Scientist: The surface this nanobody covers on the flagellar export chaperone FliS is mostly helical, with an acid-rich stretch beside a stretch of basic and hydrophobic side chains.

The target sequence is: MFTDDNPLTAYQHNAGAARIASASPQQLVVILLDHLLDELDCIESHIATRQLNSKGDSISKCLEILHVLDASLDIQNGGALAENLHQLYDFCCRRLLDANLRNQVAPLAEVRRVIIPLKEGWEGTRG

The starting nanobody is: ELQLVESGGGLVQAGGSLTVSCAASGFVSNISLMHWSRQAPGKERELVATINRRGNLVYADTVKGRFTISRDNAKNTLYLQMNSLKPEDTAMYYCARRPRTPNLYEYWGQGTQVTVSG

Modelled complex:
């Protein structure tokens, strides 16, 4: 169970977005996953236009989102699910770093293949 | 199925302005990225401008400050306003949309020709 002091709540407060001010912890996860997917589009566009400084900025934003998601996990009480999520987030970070190093889009597709089903799973818990 | 139709191309003098548009018909949910690309004769297609779901914009260096991508979600239409046109901007201009949950490929329009003389 999430508390008011967890990293998701801190992200919501620091972002200052009125739209997410009333979001549940589950809704915050979906919002963060959507932001991640949108920022992946930016990375791809920056690679395609050879704008390597802007690409690095977008990579950093994606890594920040993944770190917030990872820090919100209750590893001690979340069992295999929390550990599996940690491993998935870590995998995505490594693929992002590889995309950044090699200026390639293929690792971004691997990240999408993880993140899209994860987001759809969280959306099902809302309904 | 989603279909994209570009319009507004034509002949324009160097230094002039032109706006091309891309109307979408049909529906596909979860569009994550919309963009304009162009292809000059004998050259590879190149990305010109993108706008994603959140409204983040990326422009090719060759068009920054001269071109503006925008969208009207109510009309389901994507625009590219082109100012200070140069002969080098002569190309077939294509709009495209990428679904977030892809079936491998983006949806593309048929293109509209922009020719800059002078």

How do they meet?

Colleague: All structures and binding effects here are predicted by computation, not measured in a laboratory. Numbering runs sequentially along each chain, without an antibody scheme. The binder's CDR2 and nearby framework lie along the target from D34 to Q51, while CDR1 and CDR3 meet it around D41.

Scientist: What does R98W do in CDR3?

Colleague: It is predicted to impair binding severely. The binder's R98 forms salt bridges with target D41 and E44, despite sitting near target R112. With tryptophan, the nanobody cannot be placed reliably, probably because a bulky, neutral ring cannot replace those charge pairs. The starting design remains the current lead.

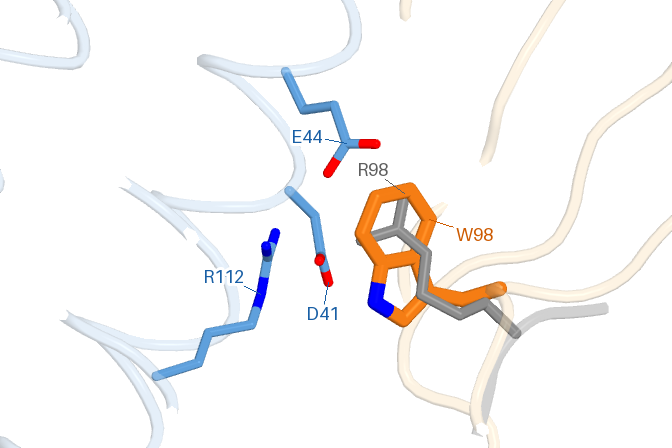
R98W is laid onto the earlier pose, with the old side chain gray, the new one orange, and target D41, E44 and R112 blue. Here and below, any dashes link polar atoms that lie close in one sampled model; a bond that most other predictions lack is treated as absent in the text.

Scientist: And V58I, in CDR2?

Colleague: Predicted binding is essentially unchanged. Valine rests against target S45 and H46, and isoleucine also reaches C42. Binder S32, R53 and P102 gain interactions, but hydrogen bonds from binder T50 to target S45 and from binder N52 to the target's D38 backbone disappear. The gains and losses may cancel, and valine stays.

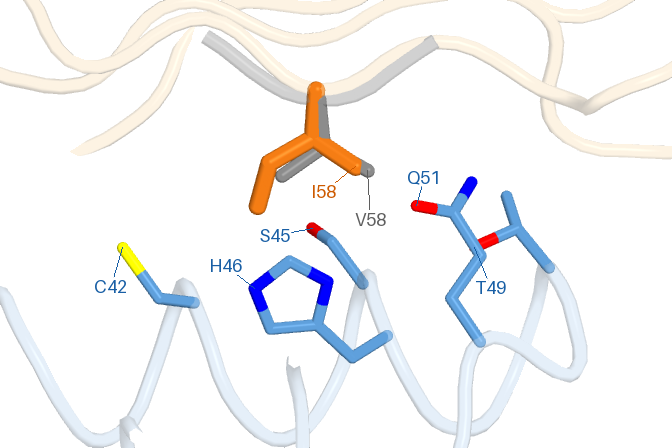
V58I is shown with target C42, S45, H46, T49 and Q51.

Scientist: What about S32F in CDR1?

Colleague: That mutant is a far poorer predicted binder. Serine only grazes target D41, and with phenylalanine no dependable binding arrangement emerges. A large hydrophobic ring may fit badly beside that carboxylate. The substitution is dropped.

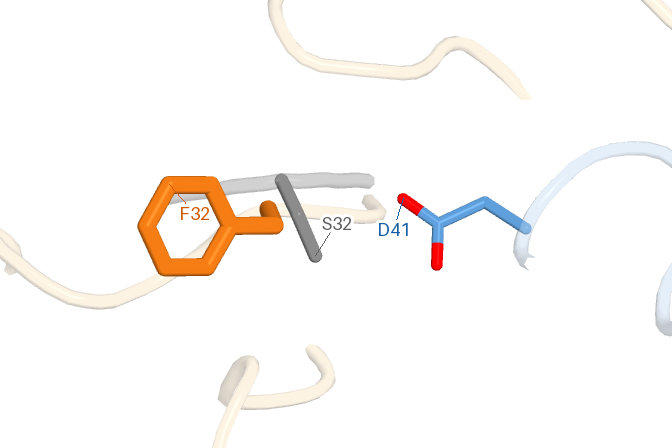
S32F is shown with target D41.

Scientist: How does L104E fare in CDR3?

Colleague: It is predicted to improve binding greatly. Leucine has no lasting contact with the target, whereas glutamate lies against target A109 and R112 and forms a salt bridge with the arginine. The likely benefit is that an idle position now complements the basic part of the site. This mutant becomes the current lead.

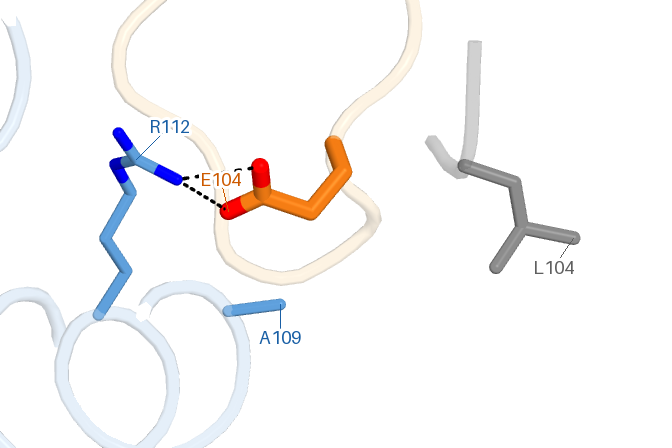
L104E is shown with target A109 and R112, with the old binder laid onto the new pose.

Scientist: What does V58I do with E104 in place?

Colleague: It scores below the current lead. Isoleucine again adds target C42, and binder R53 gains a salt bridge to target D34. The same two hydrogen bonds are lost, and now binder T50 also loses its packing against target S45. The extra methyl group may unsettle its neighbours, so valine is kept.

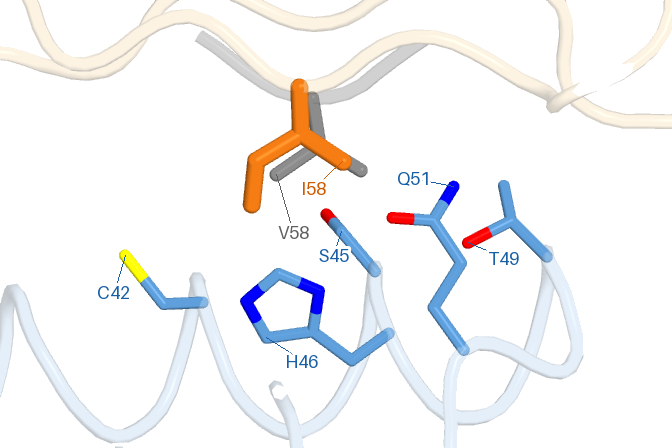
V58I is drawn beside target C42, S45, H46, T49 and Q51.

Scientist: And L57I, next door in CDR2?

Colleague: This mutant is predicted to bind about as well as the current lead. Neither side chain engages the target consistently, which may be why exchanging two similar hydrophobic residues matters little. It is not carried forward.

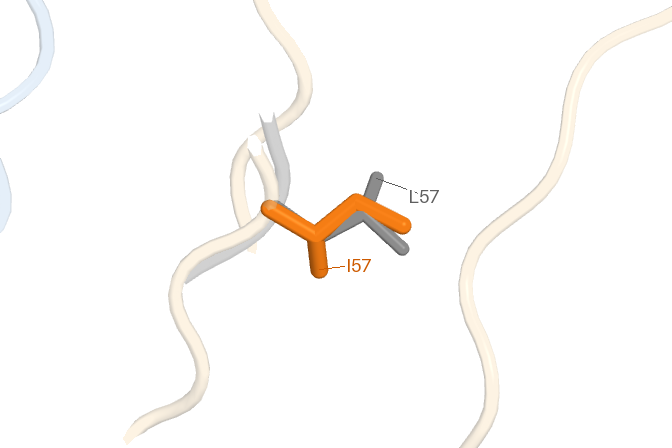
L57I is shown with no target residue close enough to draw.

Scientist: What happens with V28I in CDR1?

Colleague: Predicted binding is much weaker. Valine makes no persistent target contact, yet the isoleucine mutant has no reliable placement on FliS. The contacts do not explain this, though an effect on loop shape is possible. Valine stays.

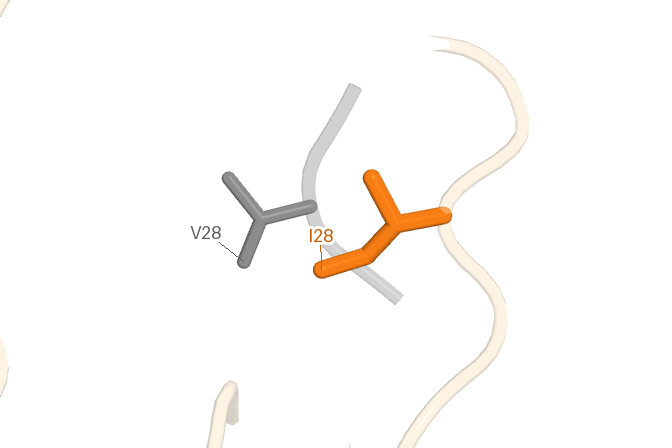
V28I is laid onto the earlier pose, with no target residue near enough to draw.

Scientist: How about N56Y in CDR2?

Colleague: It is predicted to bind worse. Asparagine sits against target C42, and tyrosine extends to H46 as well, while binder R53 gains a salt bridge to target D34. However, binder T50 loses its packing against target S45, and binder N52 and K64 lose their hydrogen bonds to the target's D38 backbone and Q51. The ring seems to gain its reach at the expense of other contacts, and it is not kept.

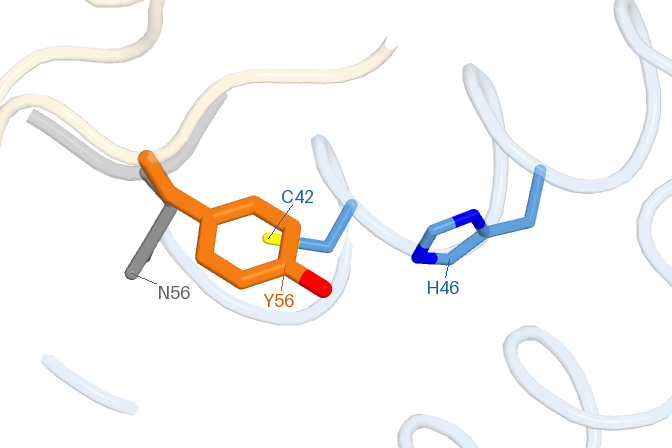
N56Y is shown with target C42 and H46.

Scientist: What does R100Y do in CDR3?

Colleague: It scores far below the current lead. Arginine forms salt bridges with target D34 and D38 while lying against L37 and I116. Tyrosine keeps the hydrophobic contacts and hydrogen-bonds to target K119, whose positive charge lies close to the arginine's in the current lead. But both salt bridges go, as does the one between binder E104 and target R112. A new bridge from binder R53 to target D34 apparently cannot compensate. Arginine stays.

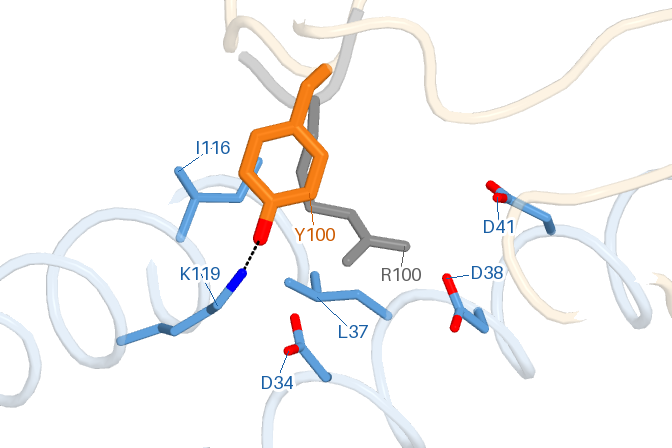
R100Y is shown with target D34, L37, D38, D41, I116 and K119.

Scientist: And M34S, in the binder's CDR1?

Colleague: Predicted binding is stronger. Neither methionine nor serine holds a contact with the target, so the effect is probably indirect. Binder R100 gains a salt bridge to target D41 and is no longer close to target K119, perhaps because the smaller residue lets CDR3 settle differently. M34S joins L104E in the current lead.

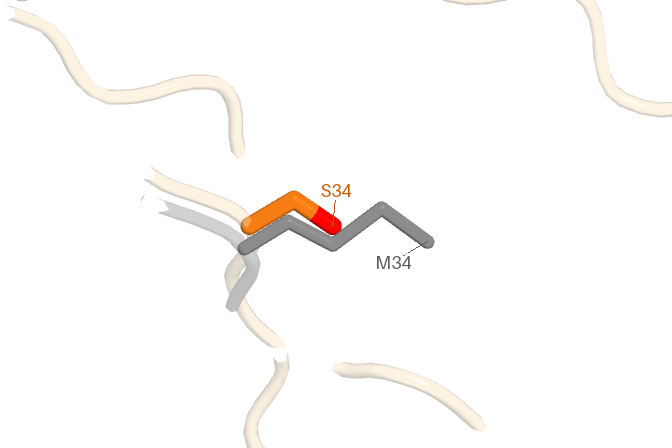
M34S is shown with no target residue close enough to draw.

Scientist: What about T101N in CDR3?

Colleague: The substitution is predicted to impair binding sharply. Both side chains merely brush target I116, but the surroundings change. Binder R100 loses its bridge to target D41 and is again near target K119, binder S32 loses a hydrogen bond to target D41, and binder P102 trades target I116 for R112. Although binder R53 gains a bridge to target D34, the pattern suggests that threonine helps position the loop. It is retained.

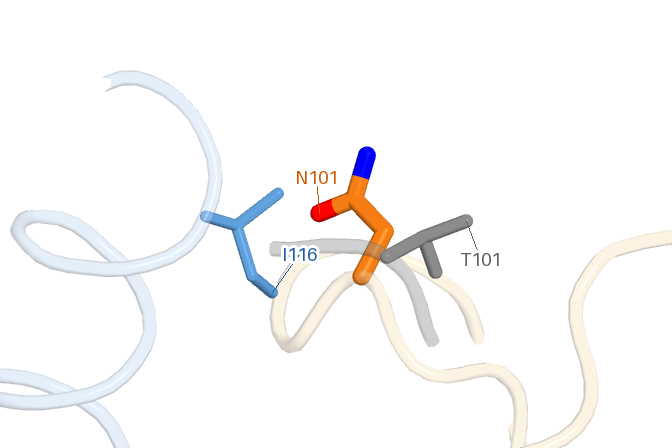
T101N is shown with target I116.

Scientist: How does V58H fare in CDR2?

Colleague: It is a much poorer predicted binder. Valine fits against target S45 and H46, while histidine leaves the binding arrangement uncertain. Together with the isoleucine mutants, this suggests that extra bulk brings no benefit here and that a polar ring suits the spot particularly badly. The current lead stands.

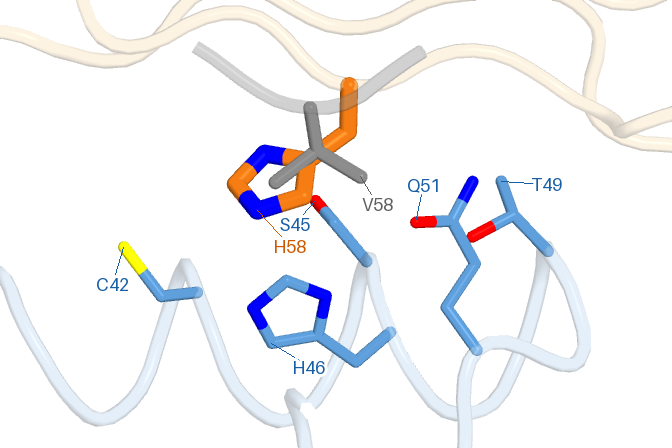
V58H is shown with target C42, S45, H46, T49 and Q51.

Scientist: And T50S, in CDR2?

Colleague: That mutant is predicted to bind better. Threonine both presses against target S45 and hydrogen-bonds to it, while serine keeps only the hydrogen bond. Removing the methyl group may ease crowding while preserving the useful hydroxyl, though the contacts alone do not establish that. T50S is added to the current lead.

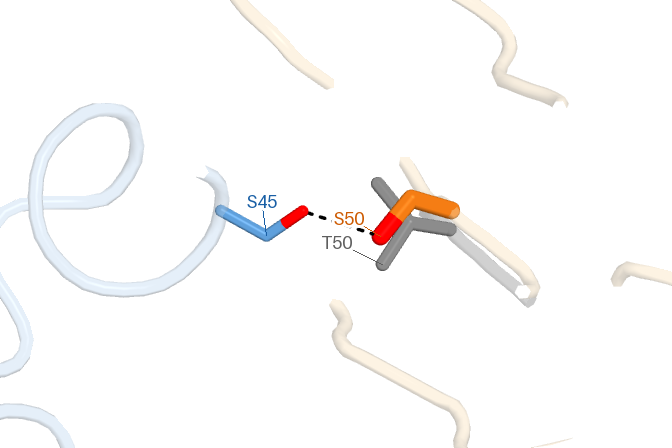
T50S is shown with target S45.

Scientist: What does R98H do in CDR3?

Colleague: Predicted binding is far weaker. Arginine pairs with target D41 and E44, and with histidine, as with tryptophan, no trustworthy complex emerges. Histidine is shorter and mostly uncharged at neutral pH, so both results point to a need for reach and positive charge. Arginine is kept.

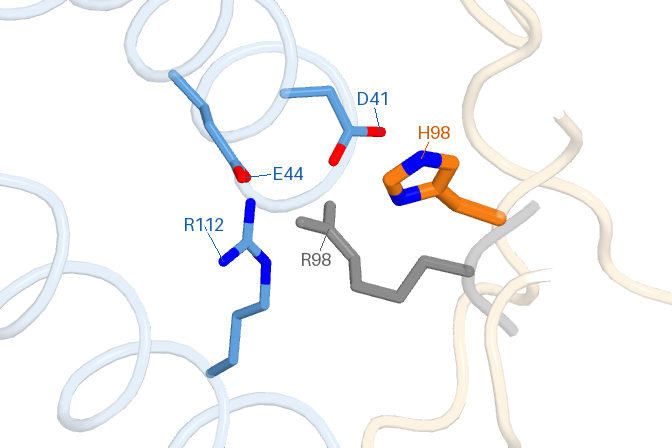
R98H is shown with target D41, E44 and R112.

Scientist: How about N52Y in CDR2?

Colleague: It scores below the current lead. Asparagine hydrogen-bonds to the target's D38 backbone and rests against D41. Tyrosine lies along target D41, E44 and S45, with a hydrogen bond to E44, and the nanobody shifts. Binder N56 and V58 gain contacts with target S45 and A48 respectively, but binder S32 and L33 lose theirs with target D41, as does binder L47 with target S45. The ring seems to fit only by displacing the binder, and it is not adopted.

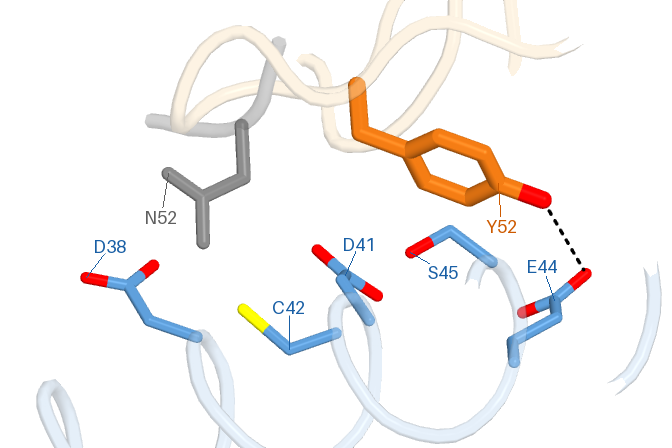
N52Y is shown with target D38, D41, C42, E44 and S45.

Scientist: Which design comes out best overall?

Colleague: The one carrying M34S, T50S and L104E. It is predicted to bind far better than the starting nanobody, and its interface is modelled with confidence.

Its sequence is: ELQLVESGGGLVQAGGSLTVSCAASGFVSNISLSHWSRQAPGKERELVASINRRGNLVYADTVKGRFTISRDNAKNTLYLQMNSLKPEDTAMYYCARRPRTPNEYEYWGQGTQVTVSG

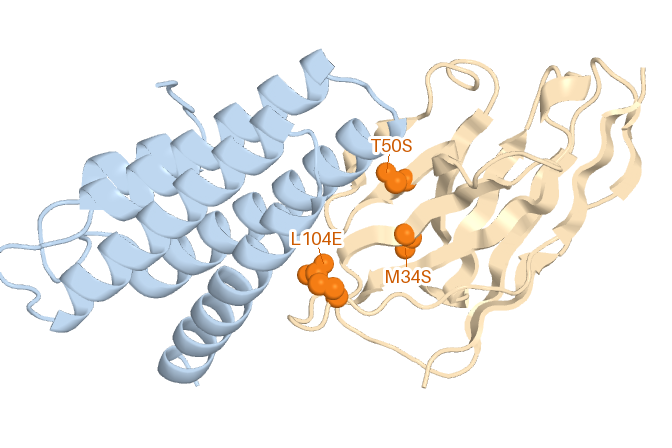
The whole final complex is shown with the target pale blue, the binder pale orange, and side chains that differ from the start as orange spheres.

Scientist: So what does this target want from a binder?

Colleague: The predictions favor matching charges across the site. Long, positive side chains suit the acidic stretch: binder R98 pairs with target D41 and E44, binder R100 with target D34, D38 and D41, and binder R53 and R54 with target D38. Target R112 favors a glutamate at binder position 104. Binder R100 also covers target L37 and I116, and binder P102 lies against target R113, I116 and P117.

Around target C42, S45 and H46, the predictions favor compact binder residues: serine at 50, asparagine at 52 and 56, and valine at 58. The binder's framework extends the interface, with L47 against target S45, A48 and T49, and K64 hydrogen-bonding to target Q51.

They disfavor replacing binder R98 or R100 with rings, or putting rings at binder positions 32, 52, 56 and 58, even where a ring adds contacts. Positions with little or no direct contact matter too, and there the predictions favor the binder's V28, S34 and T101.